# Designing an antibody Fv against a HicA family toxin

The target was a type II toxin-antitoxin system HicA family toxin from an Acidimicrobiaceae bacterium.

Target sequence: MVRPVSEFPALKANKVLRMLHRIGYRSVRQSGSHVRLEAEGRKPIVFSTHAGQEVPPRHLRDMLVEKAGLSDQEIDALL

Starting heavy (HC) and light (LC) chains, each numbered sequentially: VH: QVQLQESGAEVMKPGASVKISCKATGYTFTKSYMEWMKQRPGGGLEYIGEILPAIGTTYYNEKFKGKATFTADTSSNTAYMQLSSLTSEDSAVYYCARDYNDDQYWGQGTTLTVSS VL: DIELTQSPATLSVTPGDSVSLSCRASQSILQLLHWYQQKSHEPPRLLIKYANELMSGIPSRFSGSGSGTDFTLSINSVETEDFGMYFCGQVFQPNITFGGGTKLEIK

Modelled complex:
Amino acid sequence: MVRPVSEFPALKANKVLRMLHRIGYRSVRQSGSHVRLEAEGRKPIVFSTHAGQEVPPRHLRDMLVEKAGLSDQEIDALL
Amino acid sequence: QVQLQESGAEVMKPGASVKISCKATGYTFTKSYMEWMKQRPGGGLEYIGEILPAIGTTYYNEKFKGKATFTADTSSNTAYMQLSSLTSEDSAVYYCARDYNDDQYWGQGTTLTVSS
Amino acid sequence: DIELTQSPATLSVTPGDSVSLSCRASQSILQLLHWYQQKSHEPPRLLIKYANELMSGIPSRFSGSGSGTDFTLSINSVETEDFGMYFCGQVFQPNITFGGGTKLEIK
Repeated sequence: MVRPVSEFPALKANKVLRMLHRIGYRSVRQSGSHVRLEAEGRKPIVFSTHAGQEVPPRHLRDMLVEKAGLSDQEIDALL
Repeated sequence: QVQLQESGAEVMKPGASVKISCKATGYTFTKSYMEWMKQRPGGGLEYIGEILPAIGTTYYNEKFKGKATFTADTSSNTAYMQLSSLTSEDSAVYYCARDYNDDQYWGQGTTLTVSS
Repeated sequence: DIELTQSPATLSVTPGDSVSLSCRASQSILQLLHWYQQKSHEPPRLLIKYANELMSGIPSRFSGSGSGTDFTLSINSVETEDFGMYFCGQVFQPNITFGGGTKLEIK
């Protein structure tokens, strides 16, 4: 059973970017405020890095659970 | 209140190995990364890597692969770093740091001196 | 690895002066830069995260700015407790790297 959306915060884009880099994602392309991230063995992620903008809980869950495939223990350490 | 207590200073001979401990209190040990840093005389800081104690996953700075090995004992809330094949270039202060939601808490540092 | 170049190496100032410390990255790191303070015989402490986010408990005389490759830590009206070493560190890559530091010392 995966963690429901209600257990995810809204987080600033810079913090989410740091989280993704920490688990092996690398910024492989940037076009304006959009960054494409790739990691071996995980699905690619594209998101906006506008300063002060927050990533909503549903999008954060999609990134960490669906794209990155993290376990609950890994998510606990990042959040 | 988060506290990280590192083991005491070490004086070692070249070629030996040493294991530095970092005992954590005041937070859930398994829910935070534990990072390790090196600071040489003169102040230069280097990141060695990190461990996630809950599942034992590690990341190592390429420069320290083969030099440093991280482990964690969740029953005693203690992280360890072993440094092997010591040389004088390993003489430094070594810090553990807990990174939780970008709030960092650093241990007091362990001074390692490698001399003949 | 991403290199961070800090300048100047040393700033000698009188309490009450305002100062700026520079950190330059070898490639864009967006805003994924932290600033640390280290006083004598103490571990580093995080002052500013993500270029401009002041950590809780840090006096408002500290501020950070910059994005991309050029970053600045500003101290408005230096107090005697502010003397020590200041490091920048990037968290753009899994392999964190630090600048060489700026020593802020009393003139």

All structures and effects on binding were predicted by computer rather than measured.

## The rim and HC CDR2

Step 1 changed K to Y at HC position 31 and E to V at LC position 53, giving a far poorer predicted binder. HC K31 had rested against target D76, and LC E53 had formed a salt bridge with target K12. Valine cannot keep that charge pair, but the variant could not be placed reliably, so its contacts were unknown.

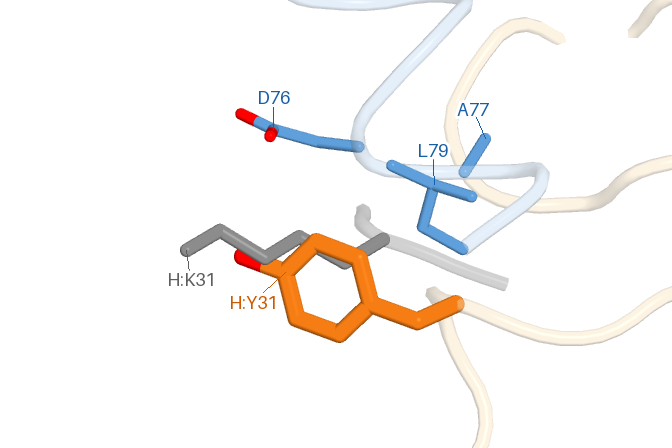
K to Y at HC position 31, with the old side chain gray, the new one orange and target D76, A77 and L79 blue. Throughout, dashed lines are the polar contacts of just the one model drawn; the text goes by what most predictions agree on, which may be fewer bonds.

Step 2, T to R at HC position 57, produced a better predicted binder and became the working design. Threonine had made no consistent contact, whereas the longer, positive arginine reached target E74. This salt bridge apparently outweighed any repulsion from nearby target R42.

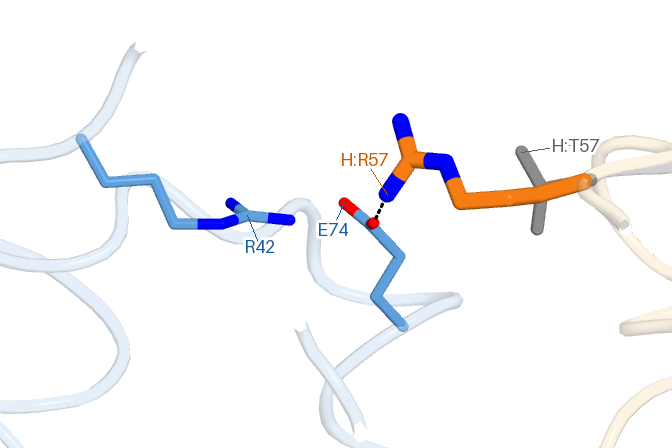
T to R at HC position 57, with target R42 and E74.

In step 3, S to P at HC position 32 and I to F at HC position 55 made a poorer predicted binder. Proline grazed target A77 as serine had, and phenylalanine kept isoleucine's contacts with target Q73 and E74. Neighboring packing was lost, however, and HC D99 switched its salt bridge from target R22 to R18. The rigid proline or the bulkier ring may have disturbed the fit.

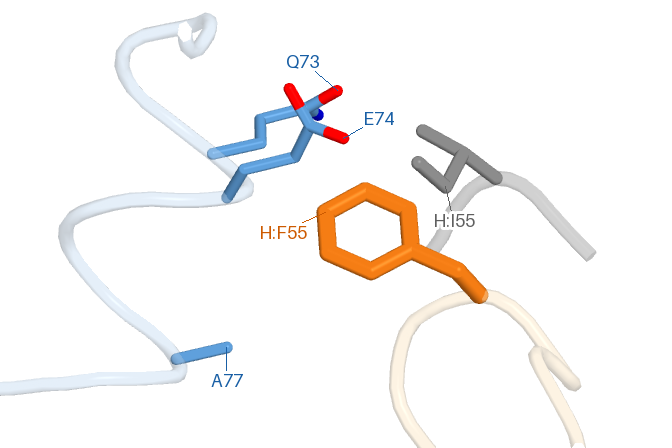
I to F at HC position 55, with target Q73, E74 and A77.

## LC CDR2 and the target's basic helix

Step 4 combined I to Q at HC position 55, R to N at HC position 57 and Y to T at LC position 50. The result was a far poorer predicted binder, with no trustworthy pose. The changes removed the charge that paired with target E74, the hydrophobic side chain beside it, and the ring lying across target N14, K15 and R18. Any of these could have mattered.

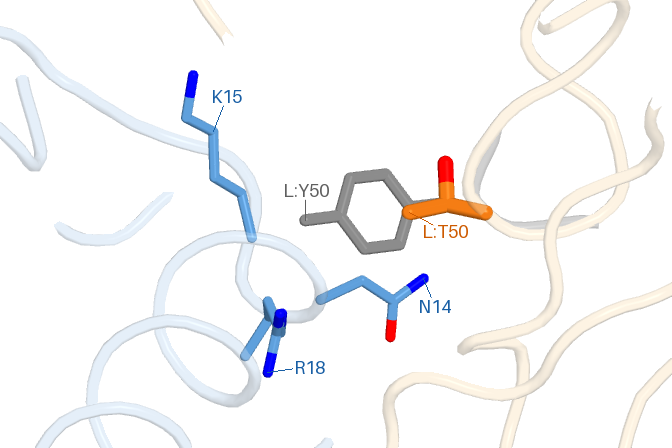
Y to T at LC position 50, laid onto the earlier design's pose, with target N14, K15 and R18.

Changing Q to S at LC position 31 and Y to K at LC position 50 in step 5 gave a far poorer predicted binder. The short serine lost glutamine's hydrogen bond to target N14. Lysine found no stable partner where tyrosine had packed, plausibly because target K15 and R18 are also positive.

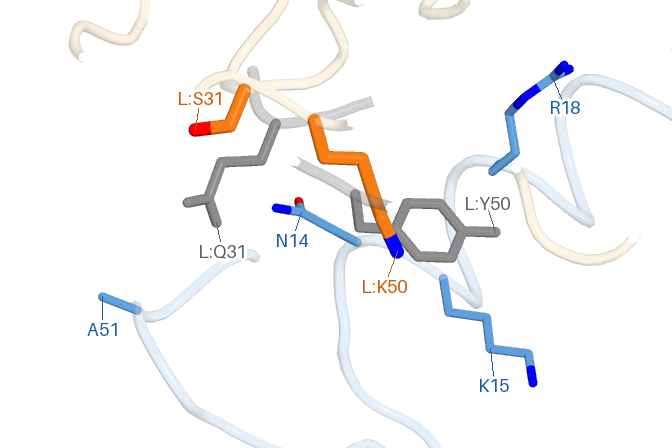
Y to K at LC position 50 and Q to S at LC position 31, with target N14, K15 and R18.

## The CDR3 loops and their neighbors

Step 6 changed N to L at HC position 101 and P to Q at LC position 94. This was a better predicted binder, and both changes joined the working design. Leucine traded a hydrogen bond to target K15 for hydrophobic packing against target L79. Where proline had only brushed target H21, glutamine lay against target R22 and hydrogen-bonded to its backbone. Either change could have supplied the gain.

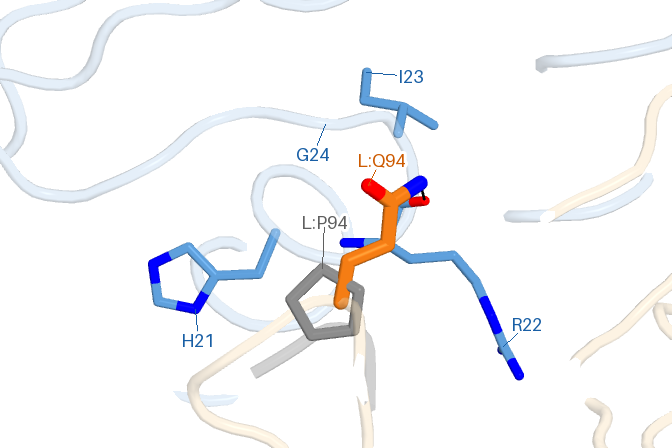
P to Q at LC position 94, with target H21, R22, I23 and G24.

With Y to L at HC position 100 and Q to L at LC position 94, step 7 yielded a far poorer predicted binder. HC L100 lost tyrosine's packing and hydrogen bond at target L79. LC L94, lacking a side-chain amide, gave up target R22 and made a backbone hydrogen bond with target R18. The binder shifted, and HC Y33 left target A77 and L78.

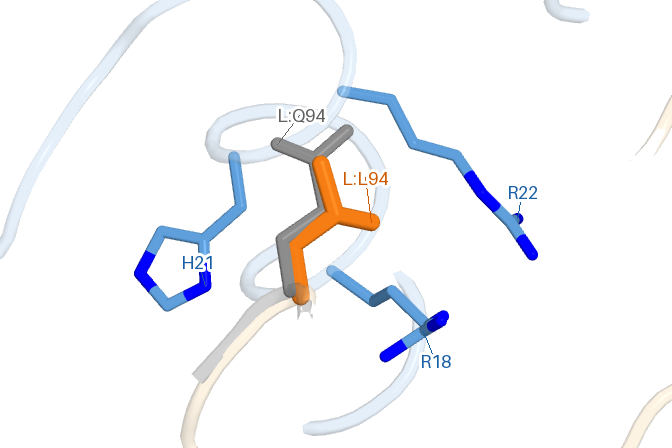
Q to L at LC position 94, with the old binder laid onto the new pose beside target R18, H21 and R22.

Step 8 paired E to W at HC position 50 with Y to D at LC position 50, and the variant was a poorer predicted binder. Tryptophan touched target R22 but could not replace glutamate's salt bridge to it. Aspartate kept contact with target N14 and paired with R18, but lost the ring's packing on K15 and R18. The new charge pair seemingly did not cover these losses.

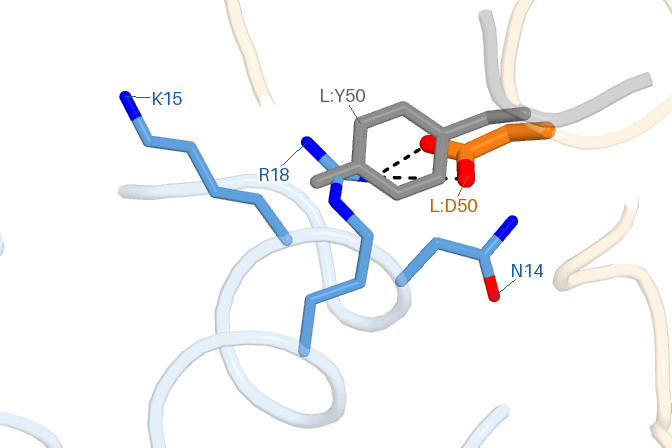
Y to D at LC position 50, with target N14, K15 and R18.

In step 9, A to Q at HC position 54 and D to K at HC position 102 led to a far poorer predicted binder. Glutamine packed against target Q73 in place of a backbone hydrogen bond. The charge reversal broke the salt bridge to target K15, and the new lysine, perhaps repelled, bonded to the backbone of target A77.

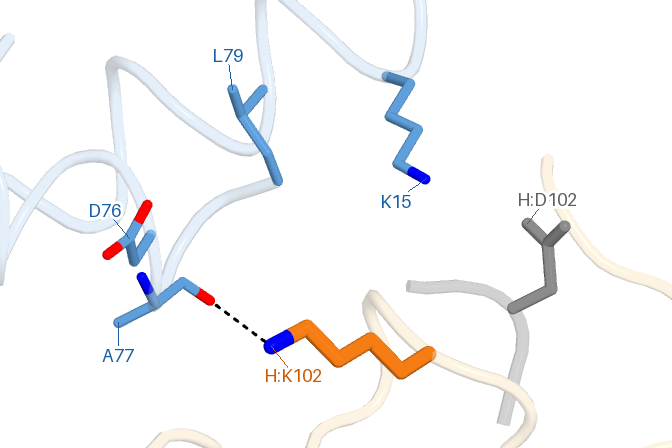
D to K at HC position 102, with target K15, D76, A77 and L79.

## Side chains along target N14 to R22

Step 10 changed Y to G at HC position 33, L to G at HC position 101 and V to I at LC position 91. A far poorer predicted binder resulted. HC Y33 had spanned target R22, A77 and L78, and HC L101 had covered target L79, packing that glycine cannot supply. Isoleucine stayed against target R18 and added a backbone hydrogen bond, evidently too little to compensate.

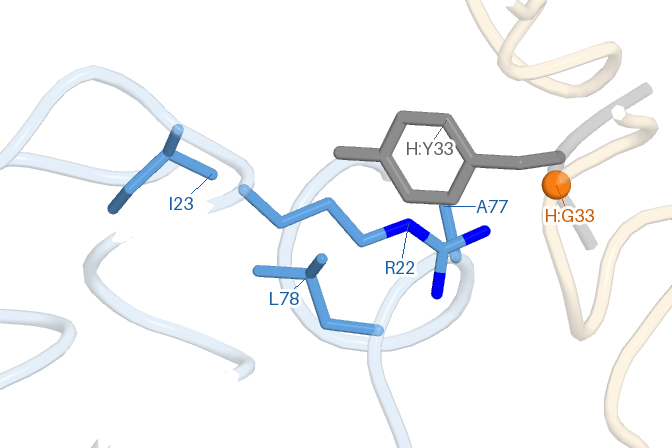
Y to G at HC position 33, with target R22, A77 and L78.

Step 11, Y to E at both HC position 33 and LC position 50, gave a far poorer predicted binder that could not be positioned with confidence. Both rings had lain against target arginines, so the result suggested that opposite charge could not stand in for both broad aromatic surfaces.

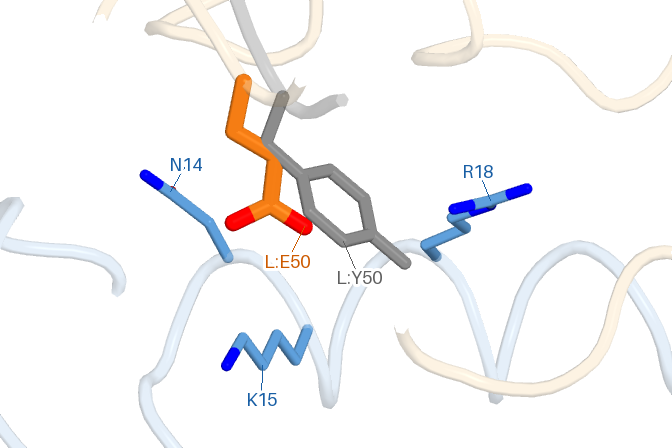
Y to E at LC position 50, with target N14, K15 and R18.

Step 12 brought together D to E at HC position 102, L to R at LC position 32 and Y to V at LC position 50. It was a far poorer predicted binder. The old residues had paired with target K15 and packed along the helix from N14 to R18. In the altered pose, none of their replacements held a contact. Arginine probably suited this positive surface badly, and valine offered less area than tyrosine.

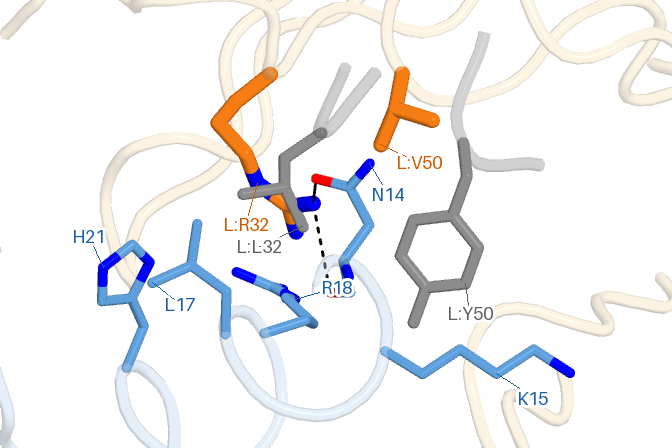
L to R at LC position 32 and Y to V at LC position 50, with target N14, K15, L17 and R18.

After F to Y at LC position 92 in step 13, the variant was about as good a predicted binder as the working design, which kept phenylalanine. Both residues packed against target H21 and made a backbone hydrogen bond with it. Tyrosine added a hydrogen bond to target S27, perhaps worth little more than the bonds to water it would replace.

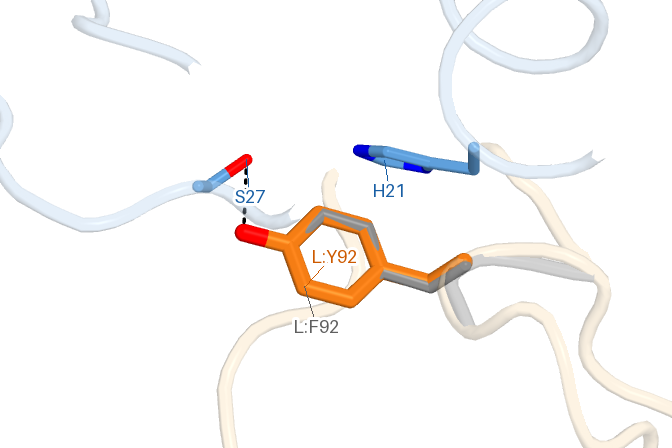
F to Y at LC position 92, with target H21 and S27.

## The CDR1 and CDR3 loops of both chains

Step 14 changed L to I at HC position 101, Q to T at LC position 31 and E to Q at LC position 53, making a poorer predicted binder. Isoleucine still packed against target L79, threonine still bonded to target N14, and LC position 53 remained marginal. HC A54 lost its backbone hydrogen bond with target Q73, but the contacts offered no clear explanation.

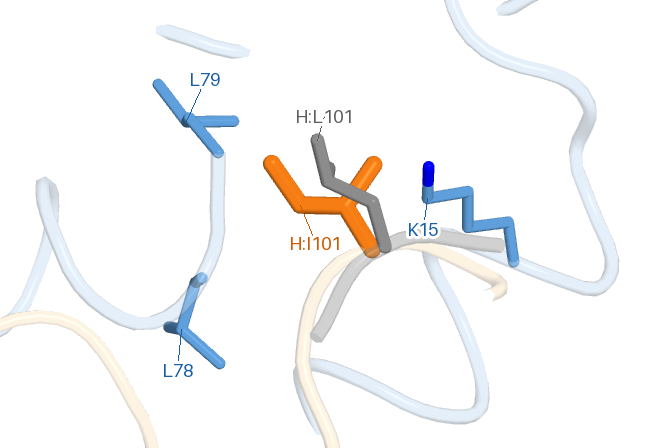
L to I at HC position 101, with target K15, L78 and L79.

Step 15 combined Y to T at HC position 33, E to D at HC position 35 and Q to D at LC position 31. The outcome was a poorer predicted binder. HC D35 kept the salt bridge to target R22, and LC D31 the hydrogen bond to target N14. Threonine hydrogen-bonded to target R22 but lost the ring's packing there and at A77 and L78, a likely cost.

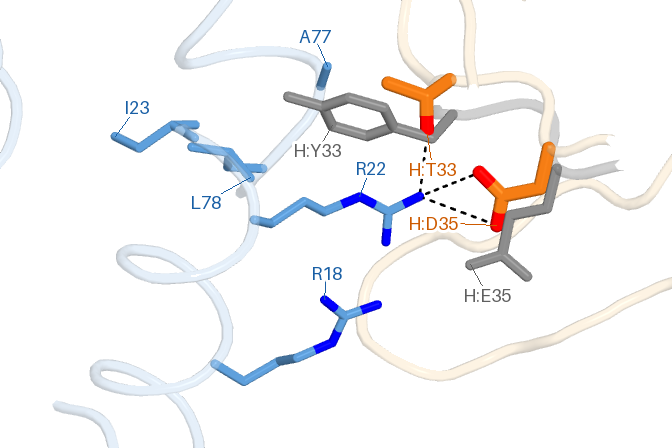
Y to T at HC position 33 and E to D at HC position 35, with target R18, R22, A77 and L78.

In step 16, L to D at HC position 101 and Q to P at LC position 94 produced a poorer predicted binder. Aspartate left target L79 to pair with target K15, but HC D102 lost its own bridge to that lysine, so one charge pair merely replaced another. Proline rested against target R26 and lacked glutamine's hydrogen bond to the R22 backbone.

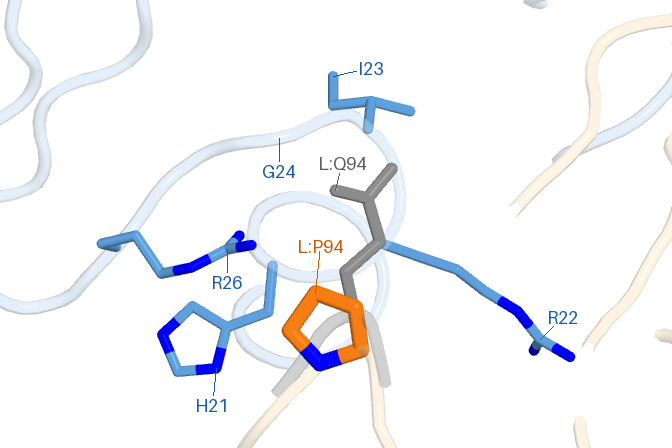
Q to P at LC position 94, with target H21, R22 and R26.

Step 17, Y to I at HC position 100 and L to S at LC position 30, gave a comparable predicted binder and was not kept. LC position 30 only skimmed the target with either residue. Isoleucine lost tyrosine's contacts with target L79, suggesting that these were dispensable, unless serine offset the loss.

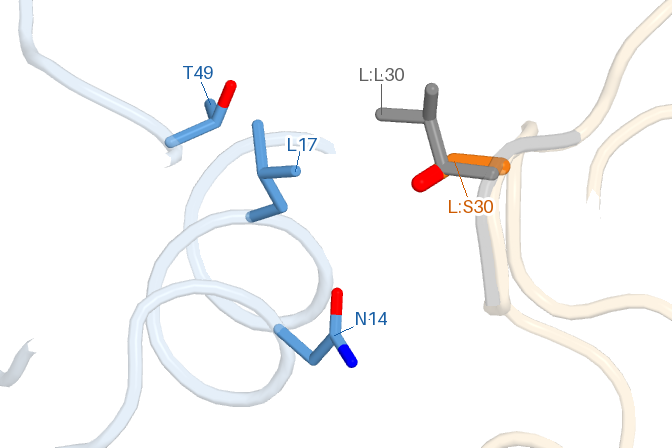
L to S at LC position 30, with target N14, L17 and T49.

Step 18 changed S to G at HC position 32, L to Q at LC position 32 and V to S at LC position 91. Together they made a better predicted binder and were kept. Glycine, perhaps through its flexibility, turned a glancing contact with target A77 into a hydrogen bond between backbones. Glutamine gave up leucine's packing on target N14 and R18, retained L17, and hydrogen-bonded to both the side chain and backbone of N14. Serine preserved valine's contact with target R18 and added a backbone hydrogen bond with target H21. HC L101 no longer packed against target L79, and no single change could be credited.

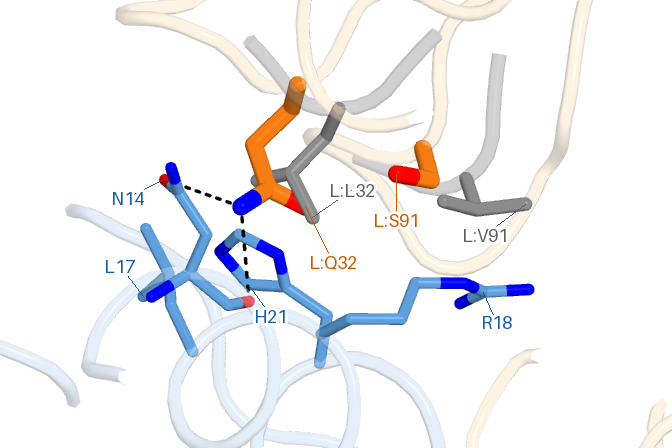
L to Q at LC position 32 and V to S at LC position 91, with target N14, L17, R18 and H21.

## The whole interface

The best design carried the changes from steps 2, 6 and 18. It was a far better predicted binder than the start, with a confidently modelled interface.

Final sequences: VH: QVQLQESGAEVMKPGASVKISCKATGYTFTKGYMEWMKQRPGGGLEYIGEILPAIGRTYYNEKFKGKATFTADTSSNTAYMQLSSLTSEDSAVYYCARDYLDDQYWGQGTTLTVSS VL: DIELTQSPATLSVTPGDSVSLSCRASQSILQQLHWYQQKSHEPPRLLIKYANELMSGIPSRFSGSGSGTDFTLSINSVETEDFGMYFCGQSFQQNITFGGGTKLEIK

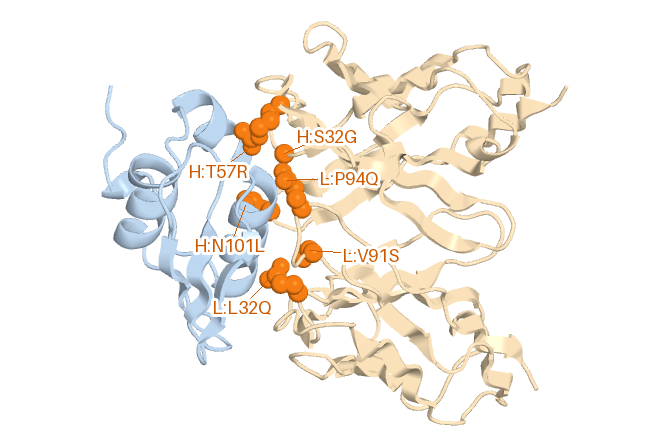
The final complex, with the target pale blue, the binder pale orange and side chains that differ from the start as orange spheres.

The predictions favored tyrosines at HC position 33, against target R22 and L78, and at LC position 50, across target N14, K15 and R18. They also favored complementary charges: acids at HC positions 35, 50 and 99 around target R22, HC D102 near target K15, and HC R57 opposite target E74, the only gain traced to a single change.

Around this core, they favored an aromatic ring at LC position 92 against target H21, hydrogen-bonding glutamines at LC positions 32 and 94, and small residues making backbone hydrogen bonds at HC position 32 and LC position 91. They disfavored variants that replaced either core tyrosine, removed an acid beside target R22, or added positive charge facing target K15 and R18, although each such change was tested only alongside others.